Substitutions in a nanobody against a putative 2-iminobutanoate/2-iminopropanoate deaminase

Target sequence: MVFLSGCIPLVPETMKVIEGGIEEQTRQAFRNFQAVLKASGCTTNDVVKTTVFLQSLGDFGKVNEIYAEIFGEHKPARSCVEVAKLPLGVLFEIEGIAVRK

Starting nanobody, numbered sequentially along the chain: QVQLVESGGGLVQAGGSLKVSCAASGRADDLKVAAWFRQAPGKEREFVSGITWRGRTKYADSVKGRFTISRDNTKNTVSLQMDSLKPEDTAVYYCAAEQFIFEDLDLEEEYDYWGQGTQVTVSS

This is the structural model for those sequences.
Amino acid sequence: MVFLSGCIPLVPETMKVIEGGIEEQTRQAFRNFQAVLKASGCTTNDVVKTTVFLQSLGDFGKVNEIYAEIFGEHKPARSCVEVAKLPLGVLFEIEGIAVRK
Amino acid sequence: QVQLVESGGGLVQAGGSLKVSCAASGRADDLKVAAWFRQAPGKEREFVSGITWRGRTKYADSVKGRFTISRDNTKNTVSLQMDSLKPEDTAVYYCAAEQFIFEDLDLEEEYDYWGQGTQVTVSS
Repeated sequence: MVFLSGCIPLVPETMKVIEGGIEEQTRQAFRNFQAVLKASGCTTNDVVKTTVFLQSLGDFGKVNEIYAEIFGEHKPARSCVEVAKLPLGVLFEIEGIAVRK
Repeated sequence: QVQLVESGGGLVQAGGSLKVSCAASGRADDLKVAAWFRQAPGKEREFVSGITWRGRTKYADSVKGRFTISRDNTKNTVSLQMDSLKPEDTAVYYCAAEQFIFEDLDLEEEYDYWGQGTQVTVSS
């Protein structure tokens, strides 16, 4: 069982939040999330649970489009919540649990 | 592990058509992106076309309007229909695939799995 720490939209090379709005931030956070999965010997199909943190639930539609592309036909159990504030003022954070097969 | 096998290459006259296919096996259901690259003798390998599991596609400018990429998720196959072939399309065509989504489908370094290639030869 692999516990995936919260991934936020930091650019790994600079350690700065990626420029742009929710779409750019969500994609960067997912690039980070996928990199952790790969380093753990997992794919997105191995993920059994996600928790998505949003600065605004108004962004849910755009976030969900990207999320669905990332996970494909695999649908991990998901919680999605709006929060008062995320680290560094980011708009999106994702954490998860994977089971290596 | 994912294994990729190309088929369908061959000799065709200029102006003709050919379809190459790529069959994936192993953990092939995890594949999110597939692409075709090609390498002509004495040249670097170049992007031809890519496709995501949802059907988002990209084409190199040199093949737009002539080539069509498609995938069959139930058979884990990716195909490239090549029409209006030119001698400069002569190359070994390689299937590539990746288990993670990325945005720029032409980035060769993003693909972890590669086939051994199939020869396409277009004669004058």

All structures and effects on binding described here are computed estimates that have not been tested by experiment.

Step 1. What happens with W53M and F100N? The binder's Trp53, in CDR2, lies against target Glu69 and Gly72 and hydrogen bonds to the Glu69 backbone. Its Phe100, in CDR3, contacts target Gln34, Leu37, Lys38, Thr43 and Thr44.

Result: The pair is predicted to be strongly deleterious. No reliable binding arrangement emerges. Losing two aromatic rings probably removes much of the packing, though their roles cannot be separated here.

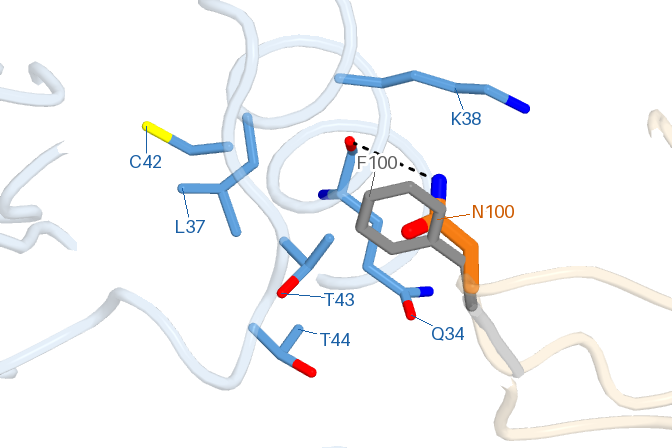
F100N near target Gln34, Leu37, Lys38, Thr43 and Thr44, with the old side chain gray, the new one orange and target residues blue. Each close-up shows one of several predicted models, with close polar atoms joined by dashes; only those that persist from model to model count as bonds in the text.

Step 2. How do R27L and T52G affect the starting design? Binder Arg27, in CDR1, forms a salt bridge with target Asp46 but sits near the like-charged Lys101. Binder Thr52, in CDR2, only grazes target Glu69.

Result: A strongly deleterious effect is predicted. The nanobody cannot be placed with confidence, so there are no new contacts to explain it. Glycine may loosen CDR2, but either substitution could be responsible.

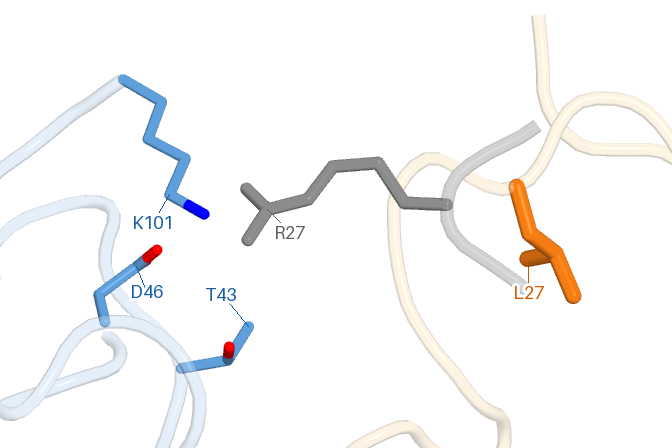
R27L beside target Thr43, Asp46 and Lys101.

Step 3. What about D30T with T52K? Binder Asp30, in CDR1, hydrogen bonds to and rests against target Thr43 and Asn45, while binder Thr52 is at the edge of target Glu69.

Result: This step is predicted to be neutral and is not kept. Thr30 retains the packing without the hydrogen bonds. Lys52 forms a salt bridge with target Glu69, but binder Arg56 and Trp53 lose their bonds to that residue, so gains and losses may cancel.

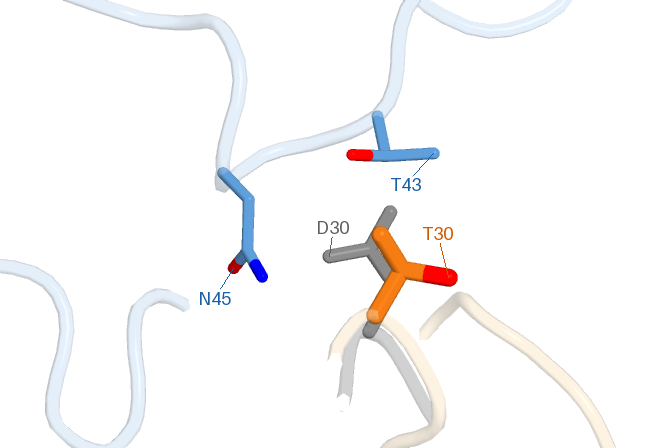
D30T with target Thr43 and Asn45.

Step 4. What follows from D29Y and D112E? The binder's Asp29, in CDR1, brushes target Asn45, and its Asp112, in CDR3, forms a salt bridge with target Lys38.

Result: The combination is predicted to be deleterious. Tyr29 hydrogen bonds to target Lys101 and Glu112 preserves the salt bridge, so the contacts do not explain the decline.

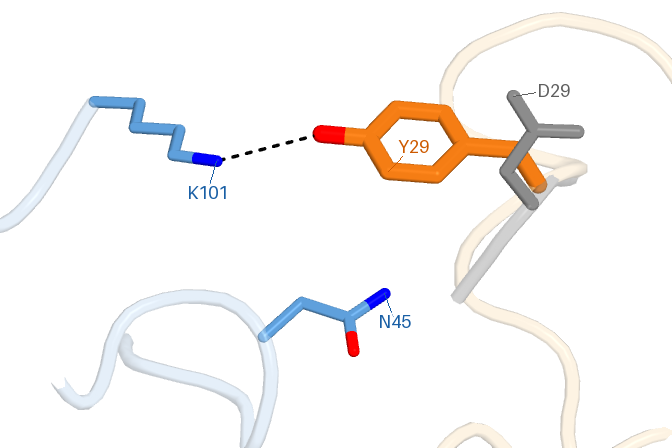
D29Y near target Asn45 and Lys101.

Step 5. How do D30E and R54I fare? Binder Asp30 hydrogen bonds to target Thr43 and Asn45. Binder Arg54, in CDR2, pairs with target Glu65 and leans on Ala68.

Result: Together they are predicted to be deleterious. Glu30 only rests on target Asn45, and Ile54 on target Glu69. Some contacts appear elsewhere, but binder Arg27 loses its salt bridge and binder Arg56 nears the like-charged target Arg27. The longer glutamate may fit poorly and shift the interface.

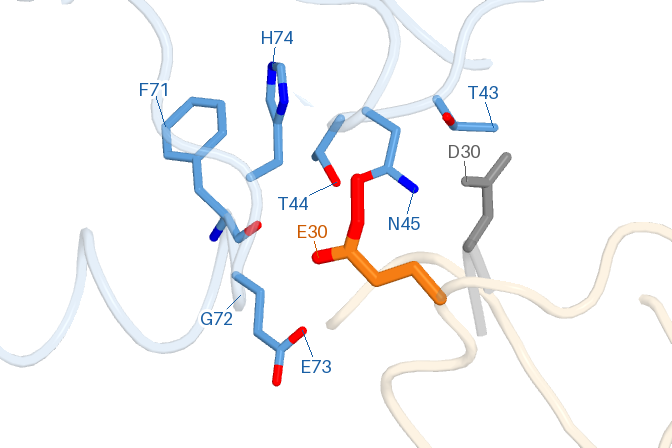
D30E among target Thr43, Thr44, Asn45 and Phe71 to His74.

Step 6. What do L31I and I101F do? Binder Leu31, in CDR1, has no lasting target contact. Binder Ile101, in CDR3, sits against target Glu69 and Ile70, and its backbone hydrogen bonds to target Gln34.

Result: The pair is predicted to be beneficial and becomes the working design. Phe101 keeps the same partners, and Ile31 remains clear of the target. Binder Lys32 gains packing against target Phe71, while Trp53 loses its hydrogen bond. The larger ring plausibly covers this helical surface better, although Ile31 could help by shaping CDR1.

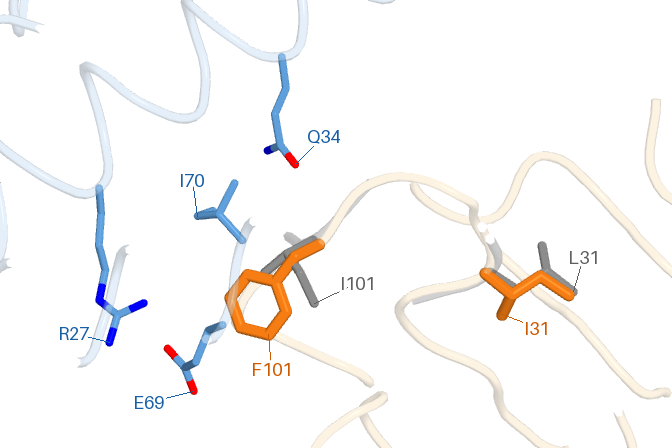
I101F and L31I, with target Arg27, Gln34, Glu69 and Ile70.

Step 7. What is the effect of F100L and F101N? Binder Phe100 spans target Gln34, Leu37, Lys38, Thr43 and Thr44, and binder Phe101 covers target Glu69 and Ile70.

Result: The prediction is strongly deleterious. Leu100 reaches only target Gln34 and Lys38. Asn101 adds a hydrogen bond to the target Glu69 backbone but gives up the packing. One polar bond seems a poor exchange for two rings.

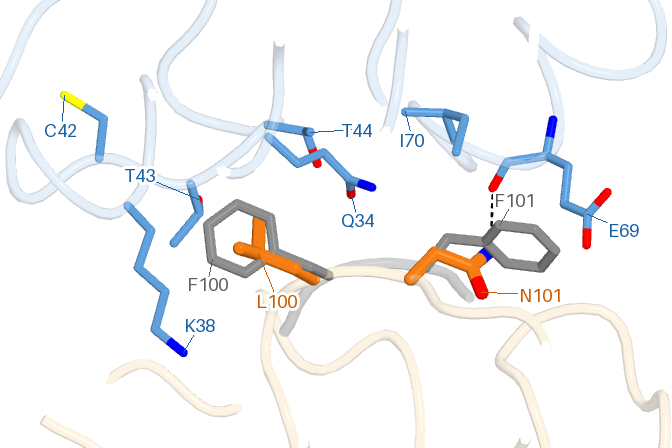
F100L and F101N near target Gln34, Lys38, Thr43, Thr44, Glu69 and Ile70.

Step 8. How does the working design respond to D30N and W53R? Binder Asp30 bonds to target Thr43 and Asn45, and binder Trp53 now lies against target Gly72 and Glu73.

Result: The change is predicted to be neutral and is set aside. Asn30 keeps both hydrogen-bond partners, suggesting that they do not require a charge. Arg53 forms a salt bridge with target Glu73, perhaps offsetting the one lost between binder Arg56 and target Glu69.

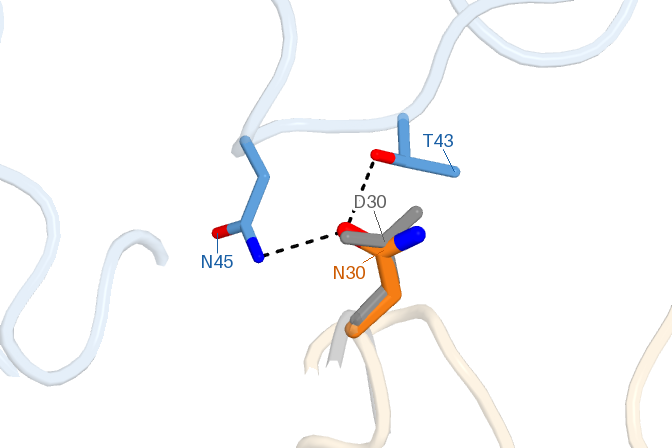
D30N beside target Thr43 and Asn45.

Step 9. What comes of R27S and R54Y? Binder Arg27 pairs with target Asp46, and binder Arg54 rests on target Ala68 and Glu69.

Result: A neutral effect is predicted, leaving the working design unchanged. Ser27 makes no lasting contact, while Tyr54 touches and hydrogen bonds to target Glu69. The Asp46 salt bridge appears dispensable, or at least replaceable.

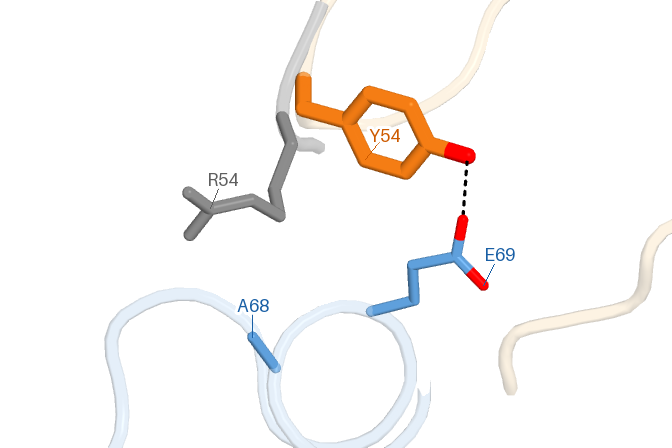
R54Y with target Ala68 and Glu69.

Step 10. What if D30T accompanies F101N? Binder Asp30 hydrogen bonds to target Thr43 and Asn45, and binder Phe101 lies over target Glu69 and Ile70.

Result: These substitutions are predicted to be deleterious. Thr30 merely touches target Asn45. Asn101 still reaches target Glu69 and Ile70 and bonds to the Glu69 backbone. Since D30T was part of a neutral pair in step 3, the smaller, polar Asn101 is the likelier cause.

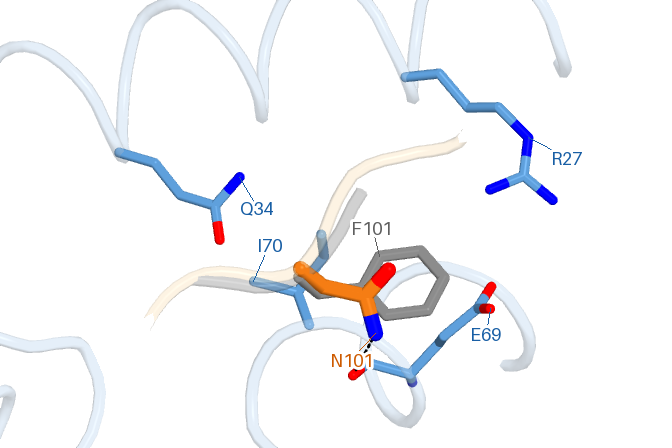
F101N near target Arg27, Gln34, Glu69 and Ile70.

Step 11. How do R27Y and W53N compare? They replace the binder arginine that pairs with target Asp46 and the tryptophan that covers target Gly72 and Glu73.

Result: This pair is predicted to be neutral and is not adopted. Tyr27 leans on target Lys101, which also gains a salt bridge with binder Asp30. Asn53 hydrogen bonds to the target Glu69 backbone. Both positions seem able to trade one kind of contact for another.

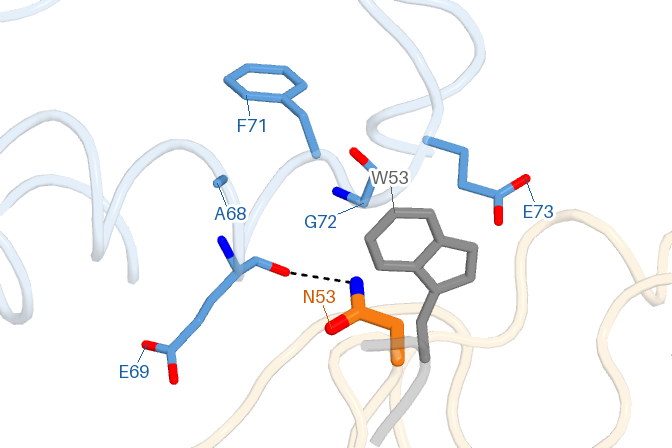
W53N beside target Ala68, Glu69, Phe71, Gly72 and Glu73.

Step 12. What happens with R27N and F101Q? Again binder Arg27 starts out paired with target Asp46, and binder Phe101 against target Glu69 and Ile70.

Result: The step is predicted to be strongly deleterious. Asn27 has no stable partner, and binder Lys32 leaves target Phe71. Gln101 keeps the old partners, so contacts alone hardly explain so large a drop. Because Arg27 was replaceable in steps 9 and 11, suspicion falls on exchanging the nonpolar ring for an amide.

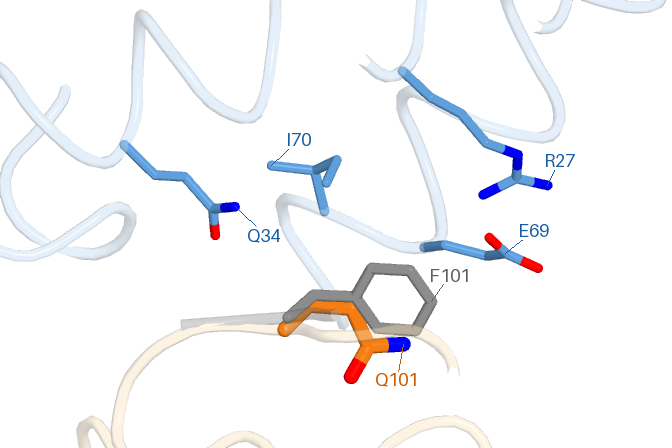
F101Q with target Arg27, Gln34, Glu69 and Ile70.

Step 13. What about K32H with F101H? Binder Lys32, in CDR1, hydrogen bonds to target Asn45 and touches Phe71, while binder Phe101 covers target Glu69 and Ile70.

Result: A deleterious outcome is predicted. His32 trades the lysine's contacts for a hydrogen bond to the target Ile70 backbone. His101 retains its partners, but its ring is smaller and more polar. Either change could account for the loss.

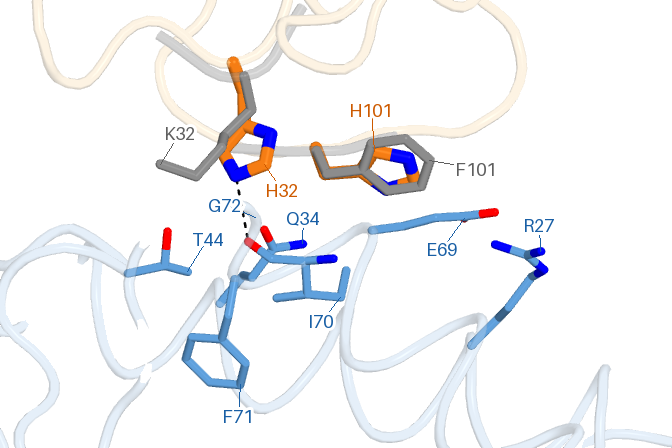
F101H and K32H among target Arg27, Gln34, Thr44 and Glu69 to Gly72.

Step 14. How do D30N and F100L fare together? Binder Asp30 bonds to target Thr43 and Asn45, and binder Phe100 fills the neighboring patch around target Leu37.

Result: They are predicted to be deleterious. Leu100 touches target Gln34, Lys38 and Thr43 but misses Leu37 and Thr44, and Asn30 now makes no hydrogen bonds to the target. D30N was tolerated in step 8, which suggests that leucine underfills the patch.

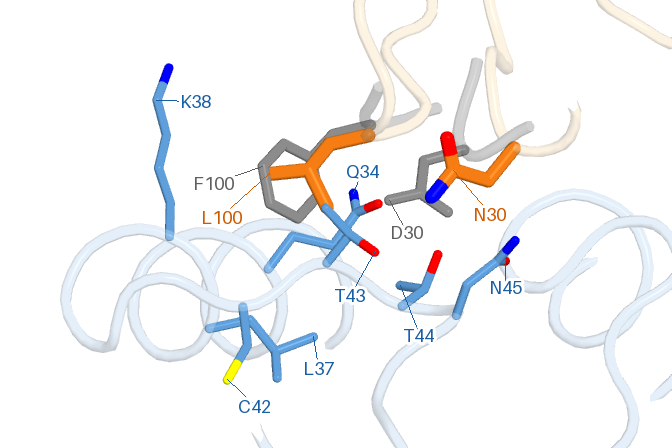
F100L and D30N near target Gln34, Leu37, Lys38 and Cys42 to Asn45.

Step 15. What follows from F100W and E103S? Binder Phe100 occupies that same patch, and binder Glu103, in CDR3, forms salt bridges with target Arg27 and Arg31.

Result: The effect is predicted to be strongly deleterious, and no dependable complex is obtained. Tryptophan may be too bulky, serine cannot pair with the arginines by charge, and either could be decisive.

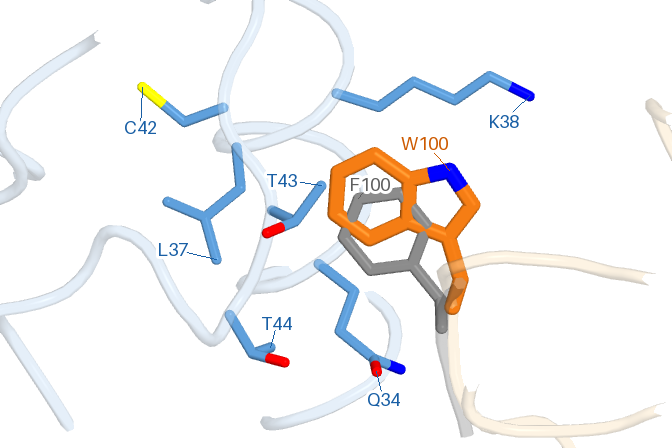
F100W with target Gln34, Leu37, Lys38, Thr43 and Thr44.

Step 16. What do D29S and A34S do in CDR1? The backbone of binder Asp29 now hydrogen bonds to target Asn45, and binder Ala34 has no persistent target contact.

Result: The pair is predicted to be beneficial and joins the working design. Ser29 only skims target Asn45, and Ser34 stays off the target. Binder Lys32 gains contact with target Gly72 and Trp53 re-engages target Glu69, while binder Arg54 and Arg56 loosen their hold. The gain may be indirect, through a better seating of the loops.

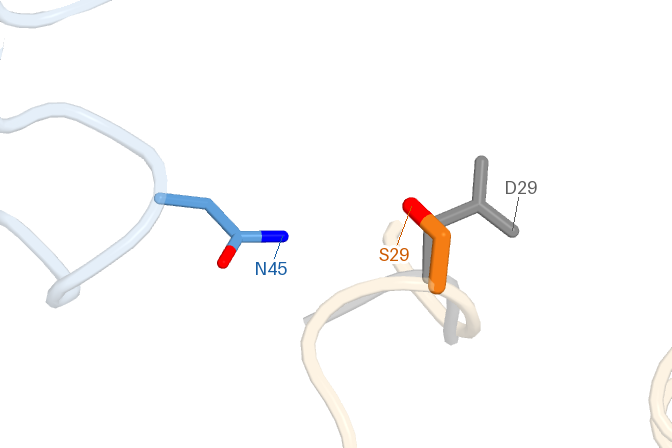
D29S beside target Asn45.

Step 17. What is the effect of R54S and D106S? Binder Arg54 by now only grazes target Glu65 and Ala68, and binder Asp106, in CDR3, has no regular target contact.

Result: This step is predicted to be beneficial, and both substitutions are carried forward. Neither serine makes a lasting contact, so the interface offers no direct explanation. Removing a long, flexible arginine that does little may help.

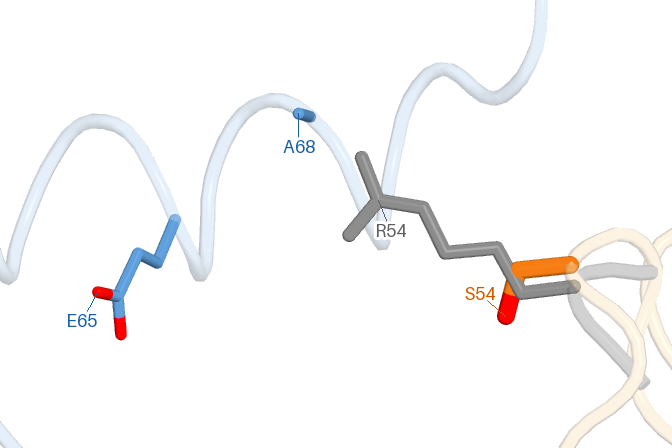
R54S near target Glu65 and Ala68.

Step 18. What happens with F101Y and S106D? Binder Phe101 rests on target Glu69 and Ile70, while binder Ser106, which reverts to aspartate, is away from the target.

Result: The pair is predicted to be neutral and is not kept. Tyr101 preserves the ring's contacts and Asp106 makes none, though binder Glu103 loses its salt bridge with target Arg31. A large aromatic ring seems to suffice at position 101, even with a hydroxyl.

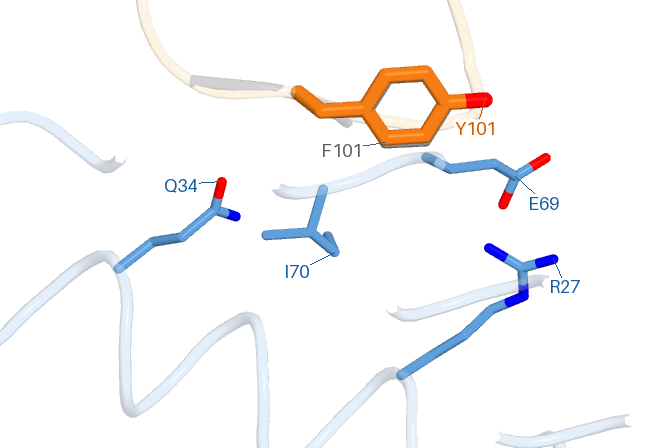
F101Y with target Arg27, Gln34, Glu69 and Ile70.

The best design is the one from step 17, carrying D29S, L31I, A34S, R54S, I101F and D106S. Its modeled interface is confident, and the substitutions together are predicted to be strongly beneficial relative to the start.

Final sequence: QVQLVESGGGLVQAGGSLKVSCAASGRASDIKVSAWFRQAPGKEREFVSGITWSGRTKYADSVKGRFTISRDNTKNTVSLQMDSLKPEDTAVYYCAAEQFFFEDLSLEEEYDYWGQGTQVTVSS

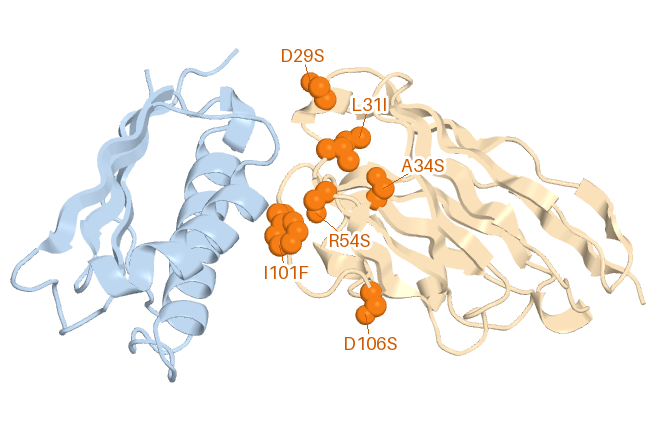
The final complex, with the target pale blue, the binder pale orange and side chains that differ from the start as orange spheres.

For this target, the predictions favor two adjacent aromatic residues in CDR3. Binder position 100 does best with phenylalanine, spanning target Gln34, Leu37, Lys38, Thr43 and Thr44. Position 101 suits phenylalanine or tyrosine over target Glu69 and Ile70, with its backbone bonded to Gln34. Designs with leucine, asparagine or tryptophan at 100, or asparagine, glutamine or histidine at 101, all fare worse, although each also carries a second substitution.

Around this core, the favored design keeps acidic side chains facing the target's basic ones: binder Glu103 toward target Arg27 and Arg31, and binder Asp112 toward target Lys38. In CDR1, it keeps a short hydrogen-bonding residue at 30 for target Thr43 and Asn45, and Lys32 reaching target Asn45, Phe71 and Gly72. Binder positions 27 and 53 accept varied chemistry in some pairings, and serine serves well at the marginal positions 29 and 54. The predictions argue against giving up the central aromatic packing for an extra hydrogen bond.